# How Does a Nanobody Hold a Greasy Patch Studded with Charge?

How do you grip a surface that is oily in one place and charged in the next? This site offers strands lined with nonpolar side chains, a loop rich in glycine and proline that leads to an exposed tryptophan, and acidic and basic residues scattered among them. A greasy binder wastes the charges, and a highly charged one pays to bury itself against the oil.

The target is an S24 family peptidase from Thermaceae, and the binder is a nanobody. Every structure and every outcome here is computed, with a model scoring the interface, and nothing is measured.

Target sequence: MARYRIPVVDAGAGPPMWSEEAEYIVLHIPELRGKSERELFAVRVHGDSMEPTLKERDVVVFWTQGAVEPGRIVAVHVHWDGVVIKRLQRHGDTWYLYSDNPEHPPVPLHEADKVLGVAVNLVRKI

Starting nanobody: QVQLVESGGGLVQAGGSLRLSCAASGRIVYIFTMGWFRQAPGKEREFVAAIKWSSGSTYYADSVKGRFTISRDNAKNTVYLQMNSLKPEDTAVYYCAALAVVEEGDKLVVQYYWGQGTQVTVSS

Computed backbone of the complex, before any changes:
Amino acid sequence: MARYRIPVVDAGAGPPMWSEEAEYIVLHIPELRGKSERELFAVRVHGDSMEPTLKERDVVVFWTQGAVEPGRIVAVHVHWDGVVIKRLQRHGDTWYLYSDNPEHPPVPLHEADKVLGVAVNLVRKI
Amino acid sequence: QVQLVESGGGLVQAGGSLRLSCAASGRIVYIFTMGWFRQAPGKEREFVAAIKWSSGSTYYADSVKGRFTISRDNAKNTVYLQMNSLKPEDTAVYYCAALAVVEEGDKLVVQYYWGQGTQVTVSS
């Protein structure tokens, strides 16, 4: 029964608890079986661009080695905007970053952008 | 291998100023956050300041707010701590820290990194 300590890489909320006790979530779930702790990170959702799929304050776990496939939710470094959470789609030979909230229009994935990981788990507190 | 190298520590009179620098080097894909911690003898390591790399948002411990300023140079992967109005209570070893995505071979990994620390001594 594997225990995973997964760092939370916060895009906007208050001061990080840094040091050897940096902010982590701890998960004991079978969906992470076979993945290395060092290949996982978590992002706290801010804003509404991925609603209704992801909601404000959701914590999404990303795997850095996940296959980049159409329809996957990704954490992507966008050169001018930092790290965002989007849905990856392909139209012909071009990849696009979609928001699940239609009020946020899709944008093409540029060569300077970097997919950092693919979503593999969602932690939501009711 | 990622390295964080601090510089700028030293001895300073109370009321004086120092500027610390920390440069990150290695196969860094993305820095999420960089910041500073400090540890005085016999005390626990405590948070001082942090900066979110992309947004530039800054965070400070209450004990340094208004006196210390954190800043960054994205092109150099470098964070700075300007320390003004120094007090004897600021005497500590100051550690740089970063949370980053790095390349290890053909894999991406996410880790916290720490520098070796730089001594700041404030005399009365």

Numbering runs sequentially along each chain shown. In the starting model, the binder's CDR1 meets the target's V9, V83, K114 and W18, while its long CDR3 runs past R38, F41 and T64. This is the first reference, and each candidate is compared with the best design so far.

## The glycine-proline loop, W18 and R38

What happens when T33V in CDR1, K52R in CDR2 and Y112P in CDR3 arrive together? The candidate comes out level with the reference in the prediction, and the reference stays. V33 still packs against the target's W18, as T33 did, and R52 touches the D10 loop as lightly as K52. P112 loses the contacts Y112 made with W18, A22 and Y24. Perhaps small gains and losses cancel, but the mixture cannot show which.

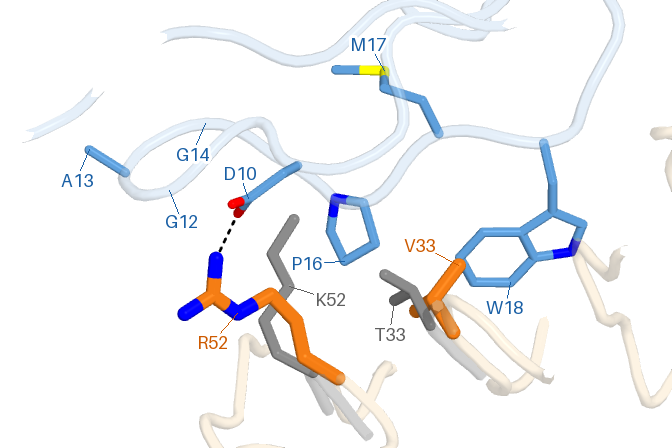
Close-up of T33V and K52R, with the old side chains in gray, the new ones in orange and target residues including D10, P16 and W18 in blue. The close-ups each come from a single predicted structure, whose polar contacts are dashed; the text counts only contacts that most of the models share.

Suppose the charge at position 52 is reversed: K52E, joined by Q111Y + Y112D in CDR3. This one comes out behind in the prediction, so nothing is carried forward. E52 hydrogen-bonds to the backbone of the target's G12, but it also sits close to D10, and two negative charges there probably repel. Y111 packs on R38 where Q111 had hydrogen-bonded to it, D112 keeps only a faint touch on W18, and the binder's K107 loses its salt bridge with E39.

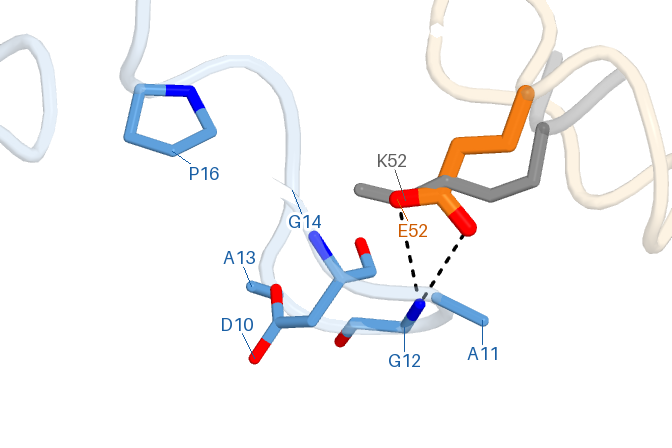
Close-up of K52E beside the target's D10, G12 and P16.

## CDR3 along R38 and F41

Can one extra carbon matter? V110I tests this alone, in the middle of CDR3. In the prediction it comes out neither ahead nor behind, and V110 stays in the reference. I110 keeps the backbone-to-backbone hydrogen bond with the target's R38 and the packing on F41, and it adds contact with T64. Nearby, L99 lets go of V9. Such a small change in size would be expected to shift little.

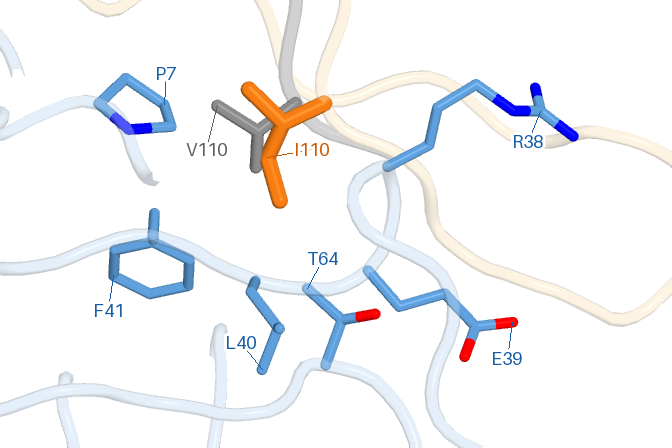
Close-up of V110I near the target's R38, F41 and T64.

What if CDR3 changes at three places, with A97L + E104Q + Q111Y? The candidate comes out behind in the prediction, and the reference holds. L97 packs on the target's W18 just as A97 did. E104, however, had a salt bridge with R38, and the neutral Q104 makes no steady contact. Y111 packs on R38 in place of a hydrogen bond. The lost charge pair is a likely part of the cost, though the three mutations are not separated.

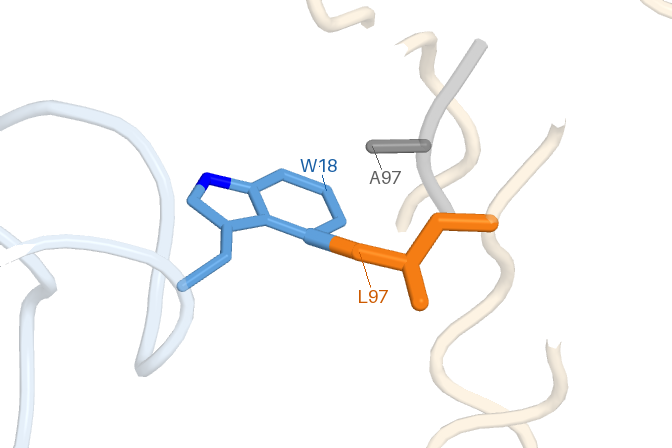
Close-up of A97L against the target's W18.

Now let V110I return, with S54Y in CDR2 and Q111E in CDR3. How does that trio fare? It comes out ahead in the prediction, and all three mutations enter the reference. S54 had barely reached the target's G82, whereas Y54 packs on both H77 and G82. E111 forms a salt bridge with R38, an opposite-charge match that plausibly helps. V110I was level on its own, so the gain may owe more to the other two, but nothing here divides the credit between them.

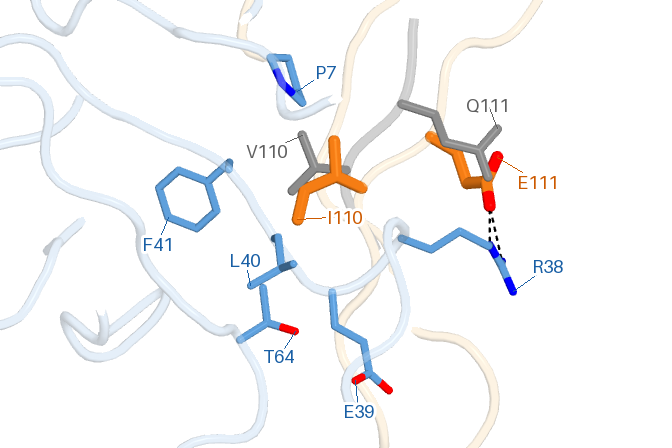
Close-up of V110I and Q111E near the target's R38, E39 and F41.

## CDR1 and CDR2 between H77 and W18

Is a large tyrosine always worth keeping? Y30V in CDR1 and Y59L in CDR2 each remove one, while G35K adds a charge at the end of CDR1. Together they come out ahead in the prediction and join the reference. V30 keeps its packing on the target's H77 and L116 but gives up G82 and V83. K35 gains a salt bridge with E23, a sensible pairing of charges. L59 leaves the G14–P16 stretch for W18, and K52 now packs there too. The whole pose shifts, so the credit stays shared.

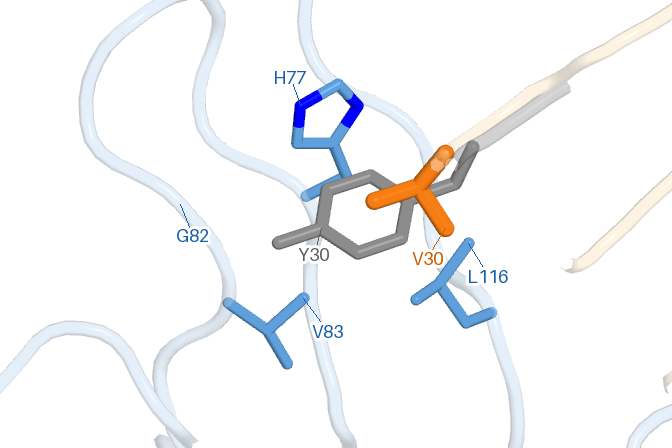
Close-up of Y30V near the target's H77, V83 and L116.

How much polarity will this reference accept? F32Y in CDR1, L59N in CDR2 and I110T in CDR3 each add some. The result comes out far behind in the prediction, and the reference is unchanged. Before the change, F32 packs on the target's V9 and V83, L59 on W18, and I110 on P7 and F41. Afterward the model settles on no dependable arrangement, so the new contacts cannot be read. Polar groups facing greasy neighbors are a plausible cause, but which one matters most is unknown.

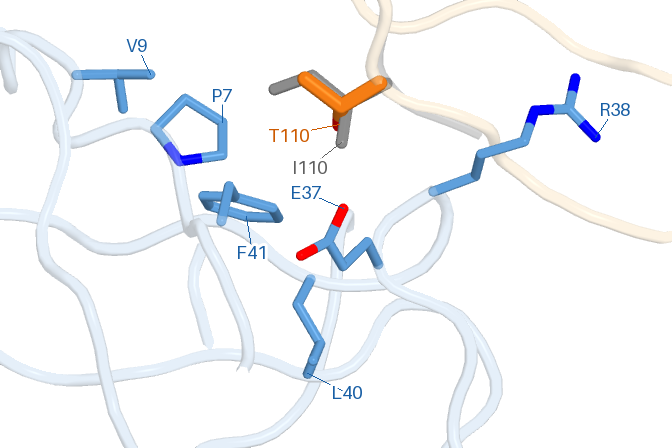
Close-up of I110T laid onto the earlier design's pose, near the target's P7, R38 and F41.

And T33V by itself, now that its surroundings have changed? It comes out ahead in the prediction, and V33 joins the reference. The side chain packs on the target's W18 before and after, so the contact itself hardly changes. Valine lacks threonine's hydroxyl, which may suit an aromatic neighbor better. The backbone of the binder's S57 also gains a hydrogen bond to W18.

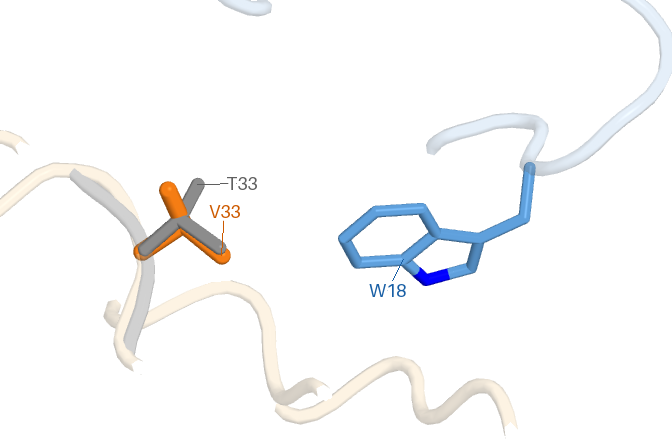
Close-up of T33V against the target's W18.

Could a fresh charge pair pay for other losses? Y54V in CDR2 joins I110T + Y112R in CDR3. The candidate comes out far behind in the prediction, and none of it is kept. R112 does form a salt bridge with the target's E23. But V54 packs on G82 without the hydrogen bond Y54 made to H77, and the binder's A50 and K52 move off W18. T110 keeps its contacts with R38 and F41, although its hydroxyl may be a poor match for the latter.

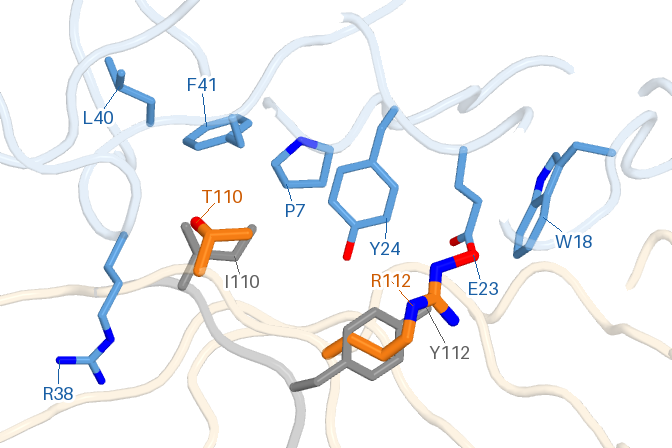
Close-up of I110T and Y112R near the target's E23, R38 and F41.

## The oily strands and their neighbors

What do slightly different shapes do: F32Y in CDR1, T58I in CDR2 and L108F in CDR3? They come out far behind in the prediction, and the reference stands. Y32 still packs on the target's V9 and V83, and I58 touches W18 as faintly as T58. F108 keeps its backbone hydrogen bonds to T64 and Q65 but loses contact with K114. The contacts do not explain so large a drop.

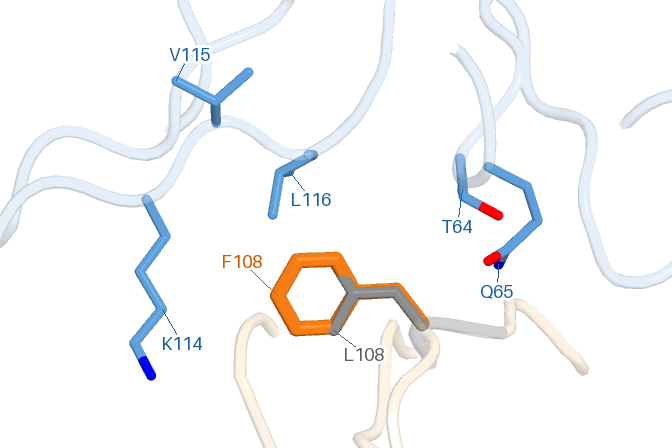
Close-up of L108F near the target's T64, K114 and L116.

If F32Y comes with Y54L in CDR2 and L99W in CDR3, does the added bulk of tryptophan help? The trio comes out far behind in the prediction, leaving the reference as it was. In the reference, F32 covers the target's V9 and V83, Y54 hydrogen-bonds to H77 and packs on G82, and L99 rests on P7. The new version has no arrangement the model trusts. Tryptophan may simply be too large at position 99, but its companions could equally be to blame.

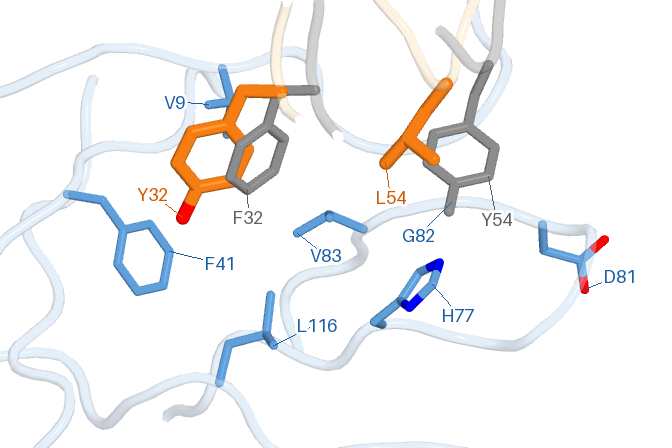
Close-up of F32Y and Y54L near the target's V9, H77 and G82.

What if CDR3 takes E103K + L108G + I110L? This too comes out far behind in the prediction, and nothing carries over. The reference has E103 in a salt bridge with the target's K114, L108 packed on T64, K114 and L116, and I110 on F41. No reliable pose replaces them. Lysine at position 103 would bring positive charge toward positive charge, which probably does not help.

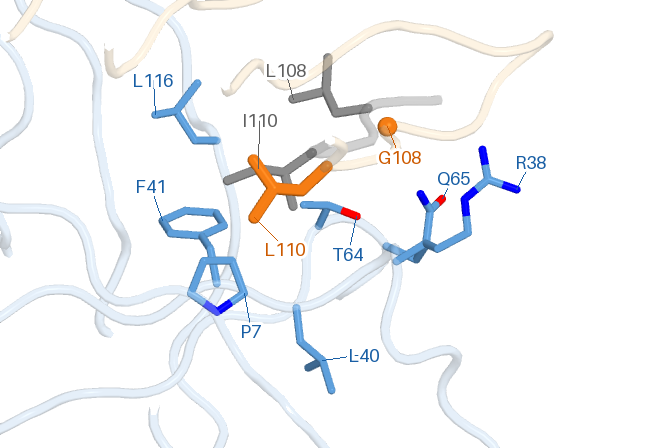
Close-up of L108G and I110L near the target's R38, F41, T64 and L116.

## The proline loop, D10 and the charged neighbors

Would conservative swaps be harmless? K52R + L59Y in CDR2 and I110V in CDR3 all keep the general character of the side chain. They come out behind in the prediction, and the reference is retained. R52 trades a salt bridge with the target's D10 for hydrogen bonds to the backbone of D10, G12 and G14. Y59 adds P16 to the W18 contact, and V110 keeps its place on F41. Elsewhere, E103 loses its salt bridge with K114. Fewer charge pairs may account for part of the deficit.

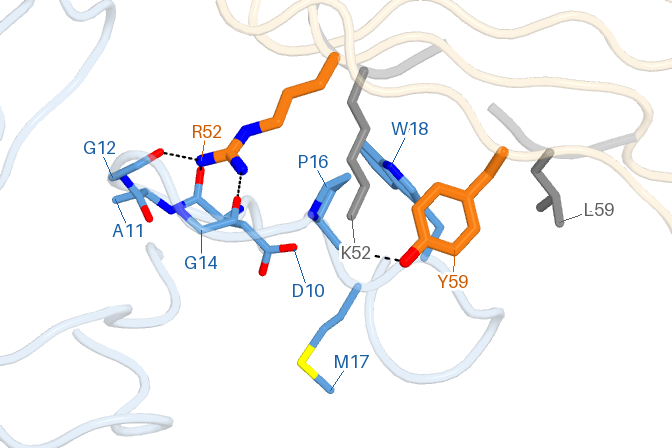
Close-up of K52R and L59Y near the target's D10, G12, P16 and W18.

What does an aromatic ring contribute at position 32? F32G in CDR1 removes it, alongside S55R + L59Y in CDR2. The candidate comes out behind in the prediction, so F32 remains. G32 barely meets the target's V9, and with no side chain it probably leaves oily surface uncovered. R55 gains a salt bridge with D10, and Y59 hydrogen-bonds to the backbone of A13. Yet the pose shifts, and V33, A50 and K52 all leave W18.

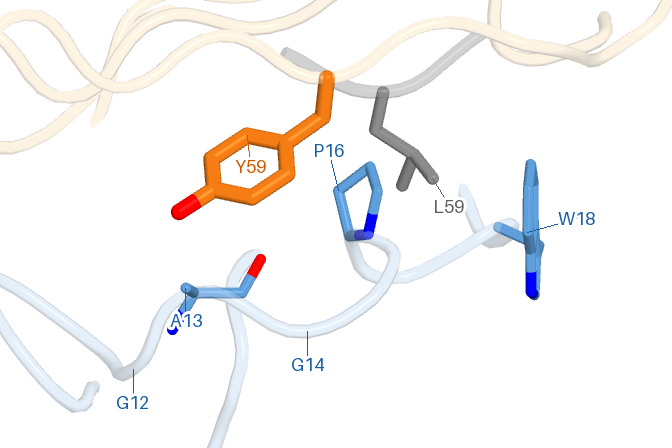
Close-up of L59Y near the target's A13, G14, P16 and W18.

How does the site respond when two charges flip? K107D + E111R in CDR3 do that, with L59F in CDR2. The answer is far behind in the prediction, and the reference does not move. R111 now faces the target's R38 and D107 faces E39, like against like, so repulsion is a reasonable suspect. F59 packs on G14, P15 and P16 instead of W18, the pose shifts, and K35 loses its salt bridge with E23.

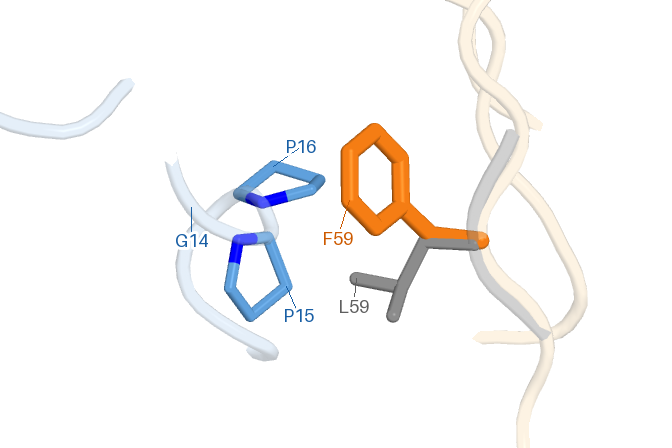
Close-up of L59F near the target's G14, P15 and P16, with the old binder laid onto the new pose.

Can glutamate stand in for tyrosine at position 54? Y54E is tried with L59N in CDR2 and E103K in CDR3. They come out behind in the prediction, and all three are dropped. E54 itself keeps both the hydrogen bond to the target's H77 and the packing on G82. N59 moves from W18 to P16, and K103 finds no steady partner where E103 had K114. With the pose shifted, K35 also loses E23, and these missing charge pairs may weigh on the result.

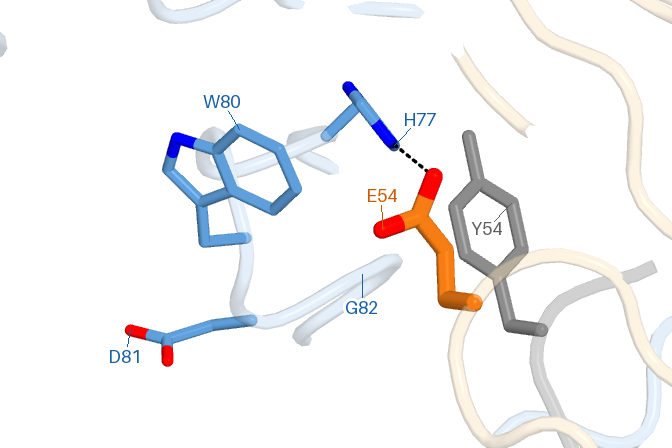
Close-up of Y54E near the target's H77, D81 and G82.

Is it better to hydrogen-bond to a tryptophan or to lean on it? S57L in CDR2 asks this alone. It comes out even with the reference in the prediction, and S57 stays. S57 packs on the target's P16 and hydrogen-bonds to W18 through both backbone and side chain. L57 gives up those bonds and packs on P16, M17 and W18. Greasy contact seems to repay roughly what the lost polar contacts cost.

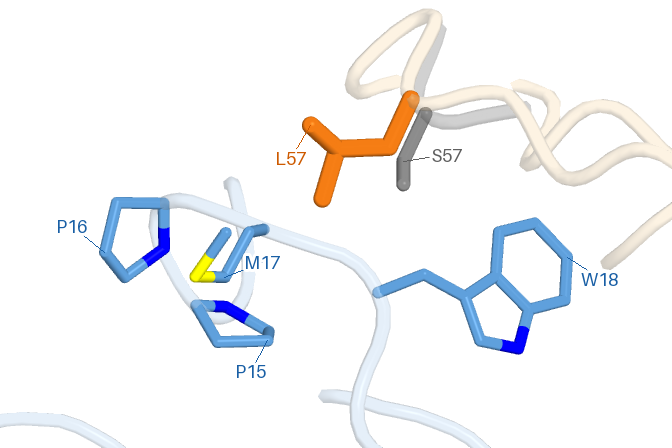
Close-up of S57L near the target's P16, M17 and W18.

## The assembled interface

Which design stands at the end? It is the reference carrying Y30V + T33V + G35K + S54Y + Y59L + V110I + Q111E, and it comes out far ahead of the starting nanobody in the prediction.

Final nanobody: QVQLVESGGGLVQAGGSLRLSCAASGRIVVIFVMKWFRQAPGKEREFVAAIKWYSGSTLYADSVKGRFTISRDNAKNTVYLQMNSLKPEDTAVYYCAALAVVEEGDKLVIEYYWGQGTQVTVSS

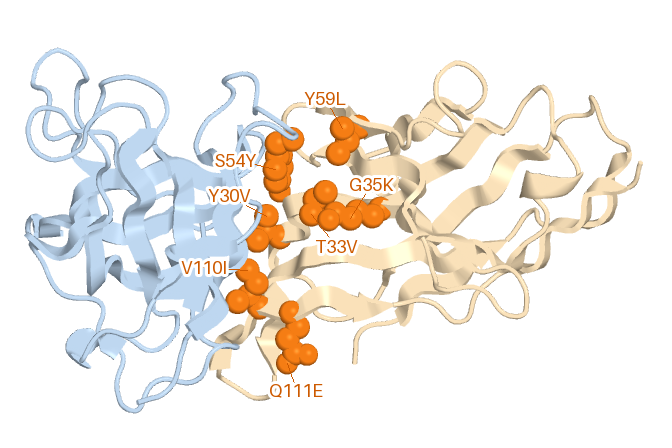
The whole final complex, with the target in pale blue, the binder in pale orange and the side chains that differ from the start as orange spheres.

## What this target wants from a binder

What do the predictions favor? Around the target's W18, they favor nonpolar side chains. V33 has the clearest support, since T33V comes out ahead alone. L59 arrives in a winning group, and every candidate that replaces it, whether with asparagine, tyrosine or phenylalanine, falls behind, though always in company. Position 57 looks tolerant, with serine and leucine level.

On the oily strands, F32 covers V9 and V83, and every candidate that alters it falls behind, again never alone. At position 110, beside F41, valine and isoleucine are level when compared directly, while groups carrying threonine or leucine fall far behind. L108 is also best left alone on present evidence.

For the charges, the favored partners are opposites: E104 and E111 for R38, E103 for K114, K35 for E23, and K52 for D10. Y54 serves H77 and G82. Placing like charge against like is worth avoiding, as with E52 near D10, R111 near R38 or D107 near E39, although each was tested only within a group. Nor does a new salt bridge guarantee a gain: R55 and R112 each make one in candidates that still fall behind. The predictions favor adding charge where it finds an opposite partner and leaves the greasy contacts in place.